Substitutions in a nanobody against a Bacteroidota acyltransferase

Target, an acyltransferase from Bacteroidota: MASFKFLFKNRARHNIGSKKFYIAWLKRFFSFPEAFKRNFRRWTLIRKGAVIDETAEIGVITLGRNAKGLFIGGNSFIGRVEVALHDEVRIGNNVCINDGCKILTGSHDITDALWRHVKSPIVIEDYAWIATNAIILPGVRVGTGAVVGAGAVVSKNVAPYEIVVGNPARPIQRKRTESLNYNPCSFLAANLAWLKG

Starting nanobody, numbered sequentially along its chain: QVQLVESGGGLVQAGGSLRLSCAASGSTSSIYRMGWYRQAPGKQRDFLAVIYDDGTAYYADSVKGRFTISRDNAKNTAYLQMNSLKVEDTAVYYCAARLRTRVSKDYWGQGTQVTVSS

Predicted structure:
């Protein structure tokens, strides 16, 4: 759910007294409990130090005591996701991260005899689609428009418009169209009640 | 605030080469990527190439092998070497930069015209 301020300011407007006017406000009324829950979760993350665009849709992000170094751009849809925020996680515009994904900025080097903790930032660029239950490992950059297949484990950078699957994730021969022009958030009923009526 | 100025555009015959430059000024220490785009009349803006602060570069399929992006971090300048130019490469070429920080917004230059004659 985008912020209440954004939804109210940008709501669909119909002639007062019309059928569409009353239907739109009925939809908004019945969607309010979910809108409140999502805005409260969003506010909690921002209070912990996250920077979240007002248009972003935030599900349940599981992380530690603070969210410093978490950045989420416009029109991005984040489902039920775990974030290990040992280093920065930067999420661009129009990104979709499906449920069950894990974004892990900390690990251990398998060759280190002392098993010391290592950390590295993760960047998920515009229009990237991280499908259900995917795992993004430390230091990975998921390029513009790239797709990470469901359940994939990504240990290397993904090129723009590339599609990777499996564990370890590998490119397939198919590439994504470069003509991406969609808003991942546009399918949520609560947003539709405000923005379309 | 970052300002971008493109240069190096002009008229060239098909098969020729041009090198575009994009000089960044202002608060440039946080630029993590720079990219090149183009827009032909009546068409949408197309992605061409992007280069990151670690030197990693990616290209659109339409220009791979002909165009090379590079970056001079000391001068805060990105370059686009365009070889084997075709008439269909005629467009306004734009530079874009994105900062590492909390803002998910690109900064854009004003563009430079490239015209390829047959």
């Amino acid at each position: 759910m985008a912020s209440f301020k954004f939804l109210f300011k940008n709501r669909a407007r119909h002639n007062i007294g019309s059928k569409k006017f009353y239907i739109a406000w009925l939809k908004r009324f019945f969607s309010f409990p979910e809108a409140f829950k999502r805005n409260f979760r969003r506010w909690t993350l921002i209070r912990k130090g996250a920077v979240i665009d007002e248009t972003a849709e935030i599900g349940v992000i599981t992380l530690g005591r603070n969210a410093k170094g978490l950045f989420i751009g416009g029109n991005s849809f984040i489902g039920r996701v775990e974030v290990a925020l040992h280093d920065e996680v930067r999420i661009g515009n129009n990104v979709c991260i499906n449920d069950g994904c894990k974004i892990l900025t900390g690990s251990h080097d398998i060759t280190d005899a002392l098993w010391r903790h290592v950390k590295s930032p993760i960047v998920i660029e515009d229009y990237a689609w991280i499908a259900t239950n995917a795992i993004i490992l430390p230091g990975v950059r998921v390029g513009t428009g790239a797709v990470v297949g469901a359940g994939a484990v990504v240990s290397k950078n993904v090129a723009p418009y590339e599609i990777v699957v499996g564990n370890p994730a590998r490119p397939i021969q198919r590439k994504r169209t470069e003509s991406l022009n969609y808003n991942p958030c546009s399918f949520l009923a609560a947003n539709l009640a405000w923005l379309k009526g | 605030q970052v300002q971008l100025v493109e240069s190096g555009g002009g008229l060239v015959q098909a098969g020729g080469s041009l090198r575009l430059s994009c000089a960044a000024s202002g608060s440039t220490s946080s630029i993590y990527r720079m990219g090149w785009y183009r827009q032909a009349p009546g068409k949408q803006r197309d992605f061409l190439a992007v280069i990151y602060d670690d030197g990693t570069a990616y290209y659109a399929d339409s220009v791979k092998g002909r165009f090379t992006i590079s970056r001079d971090n000391a001068k805060n300048t990105a370059y686009l070497q365009m070889n084997s130019l075709k008439v269909e490469d005629t467009a306004v070429y734009y530079c874009a930069a994105r900062l590492r920080t909390r803002v998910s917004k690109d900064y854009w230059g004003q563009g430079t015209q490239v015209t390829v004659s047959s």

All structures and binding outcomes here are computed predictions, and none has been measured.

1. Problem: The binder's Tyr52 in CDR2 hydrogen-bonds to target Glu125 and lies against both Glu125 and Arg141. Its Arg98 in CDR3 forms a salt bridge with target Asp126. What do Y52E and R98H do together? Solution: They are predicted to impair binding severely, so the starting design remains the baseline. No reliable pose emerges. A glutamate beside target Glu125 may be repelled, but this trial cannot separate the two substitutions.

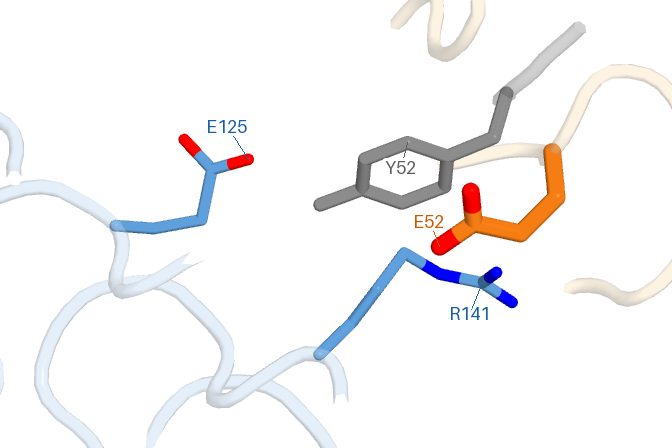
Y52E with target Glu125 and Arg141, showing the old side chain in gray, the new one in orange and target residues in blue. Throughout, dashed lines are the polar contacts of just the one model drawn; a bond that most other predictions lack is treated as absent in the text.

2. Problem: The binder's Thr56 in CDR2 only grazes target Arg141, while its Arg98 pairs with target Asp126. How does T56I with R98Q fare? Solution: Predicted binding is about the same, and neither substitution is kept. Ile56 brushes target Arg141 and Asn157, and Gln98 keeps only faint contact with target Asp126. Elsewhere, binder Gln44 meets target Ser179, and binder Asp46 nears the like-charged target Glu178. The salt bridge at position 98 seems dispensable, unless the other changes offset its loss.

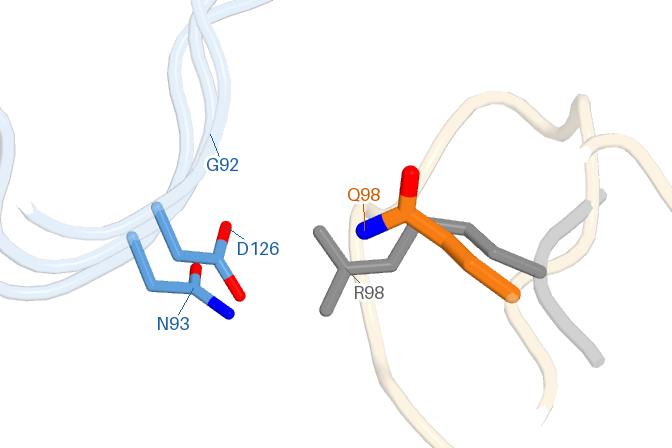
R98Q with target Gly92, Asn93 and Asp126.

3. Problem: The binder's Asp54 in CDR2 forms a salt bridge with target Arg141. What follows from D54S? Solution: This substitution is predicted to impair binding and is dropped. Ser54 has no lasting contact with the target. Binder Tyr32 and Ser104 also let go of target Val123 and Asn93, although binder Thr101 gains a backbone hydrogen bond to target Arg90. The charge pair probably helps seat the neighbouring loops, which a short, neutral serine may be unable to do.

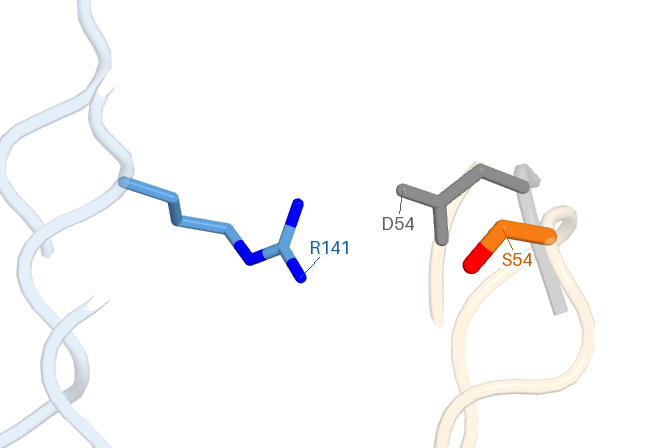
D54S with target Arg141.

4. Problem: In the binder, Tyr32 of CDR1 rests on target Val123, and Ser104 of CDR3 makes a backbone hydrogen bond to target Asn93. What is the effect of Y32H with S104K? Solution: The pair is predicted to impair binding greatly, and the baseline stands. Without a dependable pose, contacts cannot explain why. Histidine offers less packing surface, and lysine brings a charge close to the target's backbone, so either could contribute.

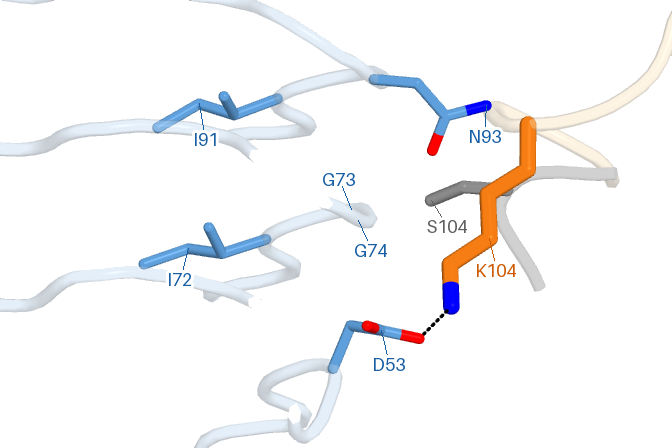
S104K with target residues including Gly73, Ile91 and Asn93.

5. Problem: The binder's Arg33 in CDR1 lies against target Glu125 and forms a salt bridge with it. Its Asp54 pairs with target Arg141, and its Arg102 in CDR3 has no stable partner. What comes of R33N, D54A and R102Y? Solution: Together they are predicted to impair binding sharply, and all are discarded. The nanobody cannot be placed with confidence. Removing the charged partners of both target Glu125 and Arg141 is a plausible cause, though each substitution's share is unknown.

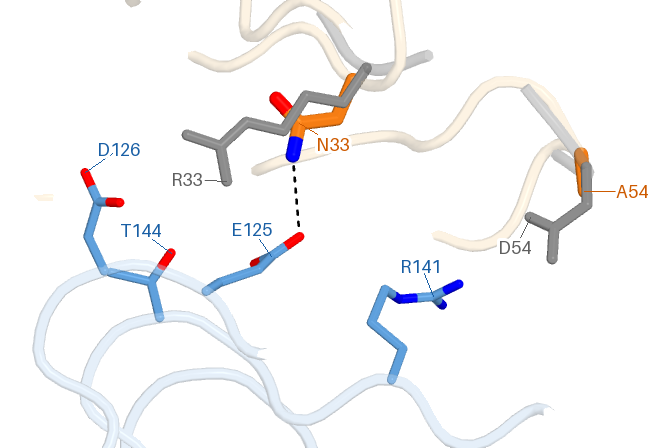
R33N and D54A with target Glu125, Asp126, Arg141 and Thr144.

6. Problem: The binder's Tyr58 in CDR2 covers target Ala159 and Pro160, and its Thr101 in CDR3 skims target Arg90. Do Y58F and T101D make a difference? Solution: Predicted binding hardly moves, so the baseline is retained. Phe58 sits against target Arg141, Asn157 and Pro160, while Asp101 finds no regular partner. Among other adjustments, binder Arg100 gains a salt bridge to target Glu88, and binder Arg33 loses its packing against target Glu125. The ring at position 58 may matter more than its hydroxyl.

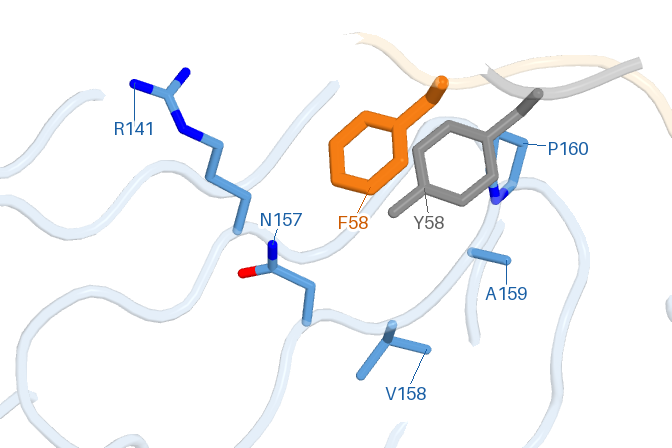
Y58F with target Arg141, Asn157, Val158, Ala159 and Pro160.

7. Problem: The binder's Thr56 lightly touches target Arg141, and its Arg100 in CDR3 lightly touches target Arg90. What happens with T56D and R100A? Solution: They are predicted to improve binding, and both enter the baseline. Asp56 forms a salt bridge with target Arg141 and a hydrogen bond with target Asn157, while Ala100 makes a backbone hydrogen bond to target Arg90. A second carboxylate should suit target Arg141, whose guanidinium group can engage several partners. That is a likely contribution, but neither substitution is tested alone.

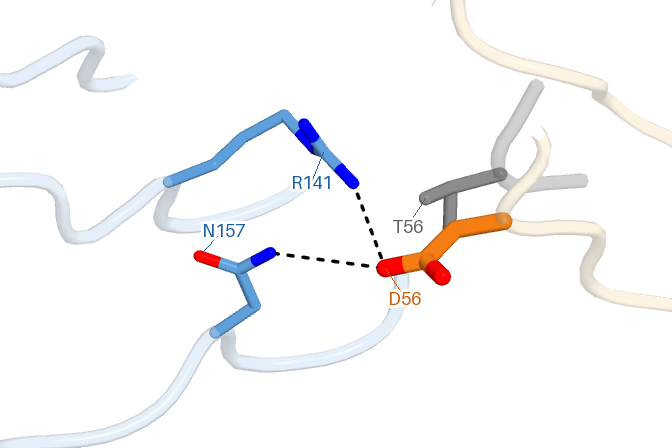
T56D with target Arg141 and Asn157.

8. Problem: The binder's Tyr52 packs against target Glu125 and Arg141 and hydrogen-bonds to the glutamate. How does Y52F compare? Solution: It is predicted to impair binding severely, and tyrosine stays. Phe52 still lies against both target residues, but the hydrogen bond is gone. Because the side chains differ only by a hydroxyl, that bond appears central. Covering a carboxylate with a ring is probably costly when no donor replaces the displaced water.

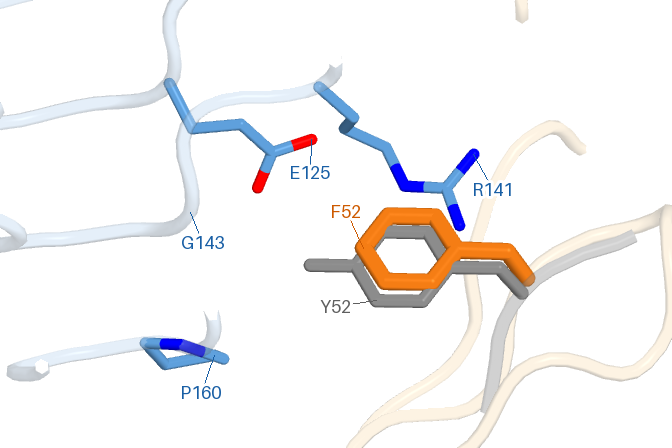
Y52F with target Glu125, Arg141, Gly143 and Pro160.

9. Problem: The binder's Tyr58 rests on target Ala159 and Pro160, while its CDR2 neighbour Tyr59 has no consistent target contact. What do Y58E and Y59L bring? Solution: This combination is predicted to impair binding greatly and is set aside. It yields no trustworthy pose. Glutamate seems a poor match for a nonpolar patch that accepts tyrosine or phenylalanine, though Leu59 could also disturb the nanobody itself.

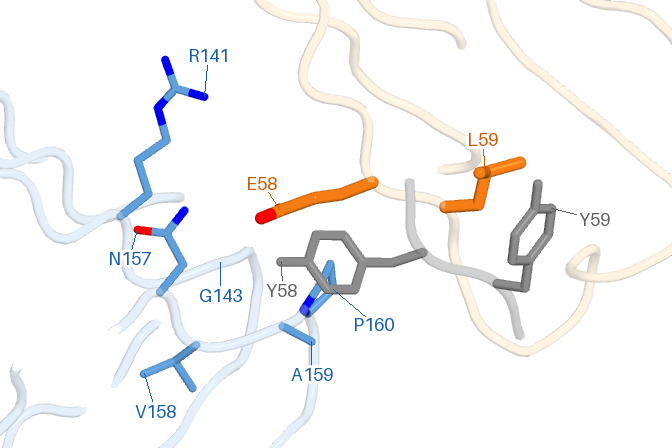
Y58E and Y59L with target residues including Arg141, Ala159 and Pro160.

10. Problem: The binder's Arg102 in CDR3 makes only glancing contact with target Arg90. What does R102P do? Solution: Proline is predicted to improve binding and joins T56D and R100A in the baseline. Pro102 has no steady contact of its own, but binder Thr101 now packs against target Phe71, and binder Val103 against target Ile91. The benefit therefore looks indirect. Proline restricts the backbone and may shape the loop to fit this hydrophobic surface, and removing a positive charge near target Arg90 may also help.

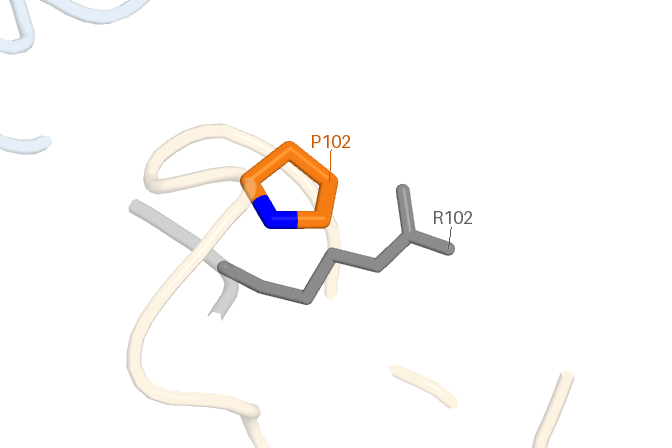
R102P, with no target residue close enough to be drawn.

11. Problem: The binder's Tyr32 now lies against target Val123 and Arg141, while its Asp54 and Arg98 pair with target Arg141 and Asp126, respectively. What results from Y32I, D54T and R98Y? Solution: The three are predicted to impair binding heavily, and none is carried forward. No convincing pose is found. Losing Asp54 probably contributes, given trial 3, but the other substitutions may add to the cost.

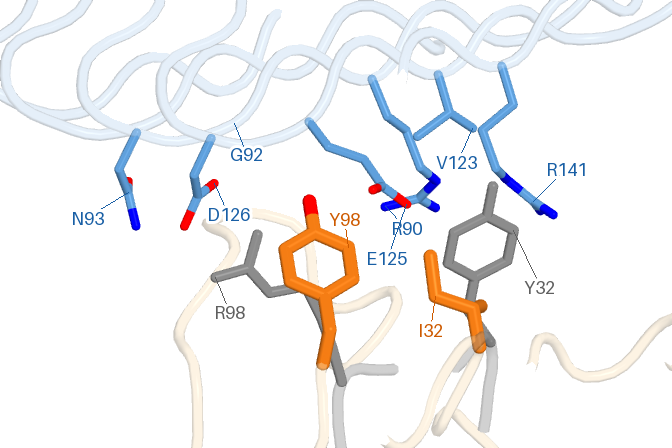
R98Y and Y32I with target residues including Val123, Glu125, Asp126 and Arg141.

12. Problem: The binder's Tyr32 contacts target Val123 and Arg141, and its Ala100 now just reaches target Arg90. How do Y32F and A100F fare? Solution: They leave predicted binding essentially unchanged and are not adopted. Phe32 preserves the packing, and Phe100 only brushes target Arg90. Nearby contacts rearrange, with binder Pro102 replacing Thr101 against target Phe71, for example. The hydroxyl at position 32 appears unnecessary, and a ring at position 100 seems to find little to rest on.

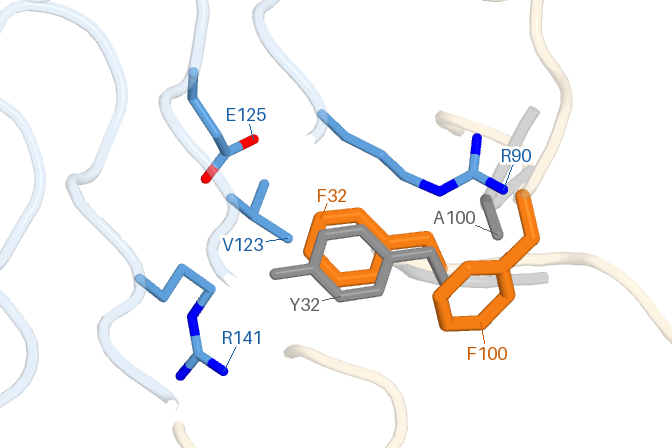
Y32F and A100F with target Arg90, Val123, Glu125 and Arg141.

13. Problem: The binder's Arg33 packs and pairs with target Glu125 and hydrogen-bonds to target Thr144. Its Tyr58 covers target Ala159 and Pro160. What is the effect of R33W with Y58N? Solution: The substitutions are predicted to impair binding severely, leaving the baseline in place. The pose is too uncertain to read. Tryptophan cannot supply the salt bridge and asparagine lacks a broad packing face, so either loss could be responsible.

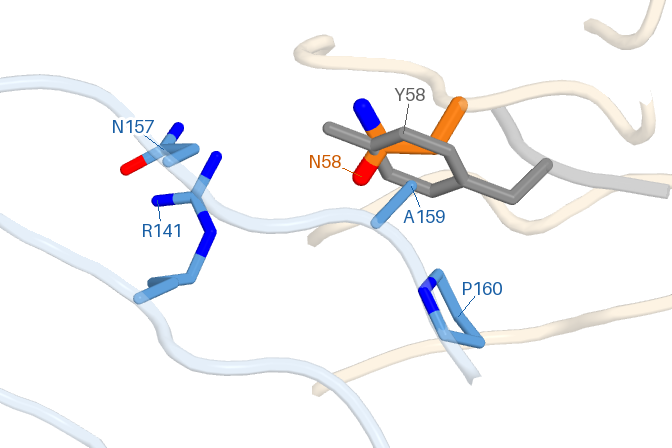
Y58N with target Arg141, Asn157, Ala159 and Pro160.

14. Problem: The binder's Arg98 forms a salt bridge with target Asp126. What happens with R98F alone? Solution: Phenylalanine is predicted to impair binding greatly and is rejected. Phe98 makes no persistent contact, and the nanobody shifts. Its framework residues Gln44 and Phe47 gain hydrogen bonds to target Ser179 and Glu178, while its Asp61 loses a salt bridge to target Lys175 and its Thr101 leaves target Phe71. Glutamine is tolerated in trial 2, on an earlier baseline, so the lost charge may not be the whole cause. A bulky nonpolar ring probably fits this polar spot poorly.

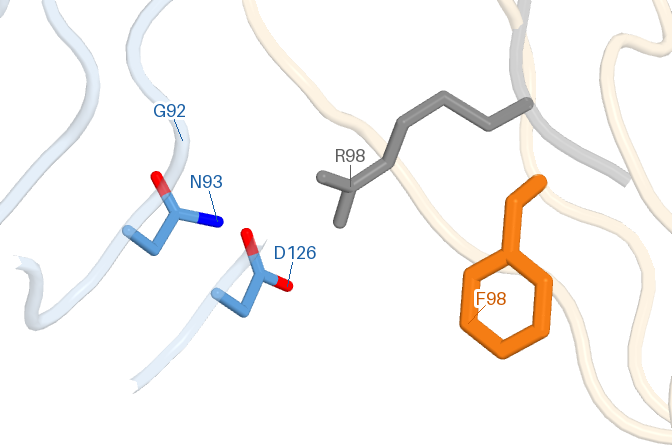
R98F with target Gly92, Asn93 and Asp126.

15. Problem: The binder's Tyr32 rests on target Val123 and Arg141, its Ala100 grazes target Arg90, and its Ser104 makes a backbone hydrogen bond to target Asn93. What comes of Y32R, A100R and S104Q? Solution: The set is predicted to improve binding, and all three enter the baseline. Arg32 forms a salt bridge with target Glu125, despite lying near the positive target Arg90. The restored Arg100 and binder Thr101 make backbone hydrogen bonds to that same Arg90. Gln104 keeps the bond to target Asn93 and adds packing against target Gly73, Ile91 and Gly92. Binder Pro102 settles on target Val51 and Phe71 as its neighbours leave Phe71, and binder Arg33 loses its bond to target Thr144. The new charge pair and glutamine's longer reach are plausible reasons, but their effects cannot be separated.

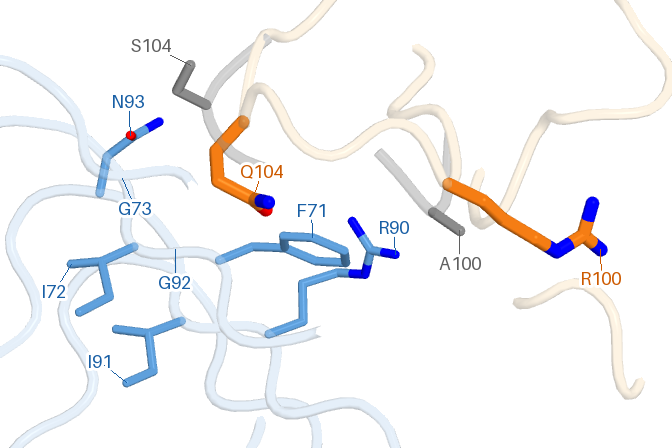
S104Q and A100R with target residues including Gly73, Arg90, Ile91, Gly92 and Asn93.

16. Problem: The binder's Tyr52 hydrogen-bonds to target Glu125 and leans on target Arg141, and its Thr101 makes a backbone hydrogen bond to target Arg90. How do Y52I and T101S compare with the baseline? Solution: They are predicted to impair binding sharply, and neither is kept. No reliable pose is available. Isoleucine is the likelier cause, since it lacks the hydroxyl implicated in trial 8, whereas serine could still make a backbone bond.

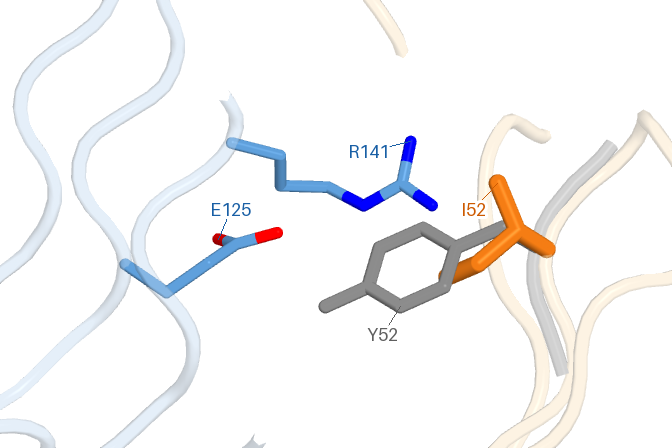
Y52I laid onto the baseline's pose, with target Glu125 and Arg141.

17. Problem: The binder's Arg33 and Tyr52 both engage target Glu125, and Tyr52 also meets target Arg141. Its Gln104 lies along target Gly73, Ile91 and Gly92, with a backbone hydrogen bond to target Asn93. What do R33H, Y52E and Q104L do? Solution: This trio is predicted to impair binding severely, so the baseline holds. The nanobody has no well-defined placement. Target Glu125 would lose established partners and face another carboxylate, a likely penalty that echoes trial 1. The effect of Leu104 remains unknown.

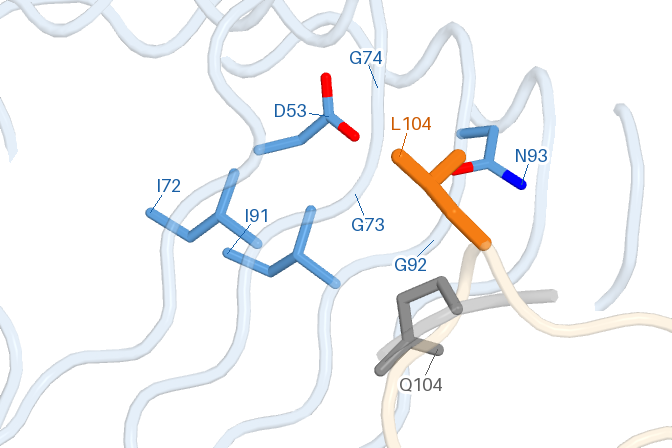
Q104L laid onto the baseline's pose, with target residues including Gly73, Ile91, Gly92 and Asn93.

The best design overall comes from trial 15 and is predicted to bind far better than the start. It carries Y32R, T56D, R102P and S104Q, with position 100 back to its original arginine.

Final nanobody: QVQLVESGGGLVQAGGSLRLSCAASGSTSSIRRMGWYRQAPGKQRDFLAVIYDDGDAYYADSVKGRFTISRDNAKNTAYLQMNSLKVEDTAVYYCAARLRTPVQKDYWGQGTQVTVSS

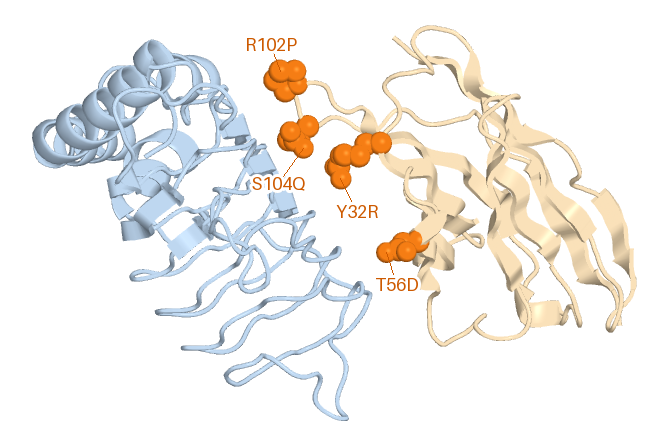
The whole final complex, with the target in pale blue, the binder in pale orange and the side chains that differ from the start as orange spheres.

The predictions favor a binder built around target Glu125 and Arg141. The clearest requirement is tyrosine at binder position 52, whose hydroxyl bonds to the glutamate while its ring meets the arginine. Around it, they favor arginines at binder positions 32 and 33 for target Glu125, and aspartates at binder positions 54 and 56 for target Arg141. Of these charged residues, only Asp54 is tested alone.

Farther out, the predictions favor an aromatic ring at binder position 58 over target Pro160, and a polar side chain at position 98, arginine or perhaps glutamine, facing target Asp126. Further along CDR3, they favor Pro102 near target Val51 and Phe71, and Gln104 along target Gly73, Ile91 and Gly92, with backbone hydrogen bonds tying the loop to target Arg90 and Asn93. The binder's framework adds Phe47 against target Tyr161 and Asp61 paired with target Lys175, though neither is varied.

The binder changes that the predictions most clearly disfavor are removing the hydroxyl at position 52, removing the acid at 54 and placing phenylalanine at 98. With less certainty, because these occur only in combinations, they also argue against replacing Arg33, giving up the ring at 58 and putting lysine at 104.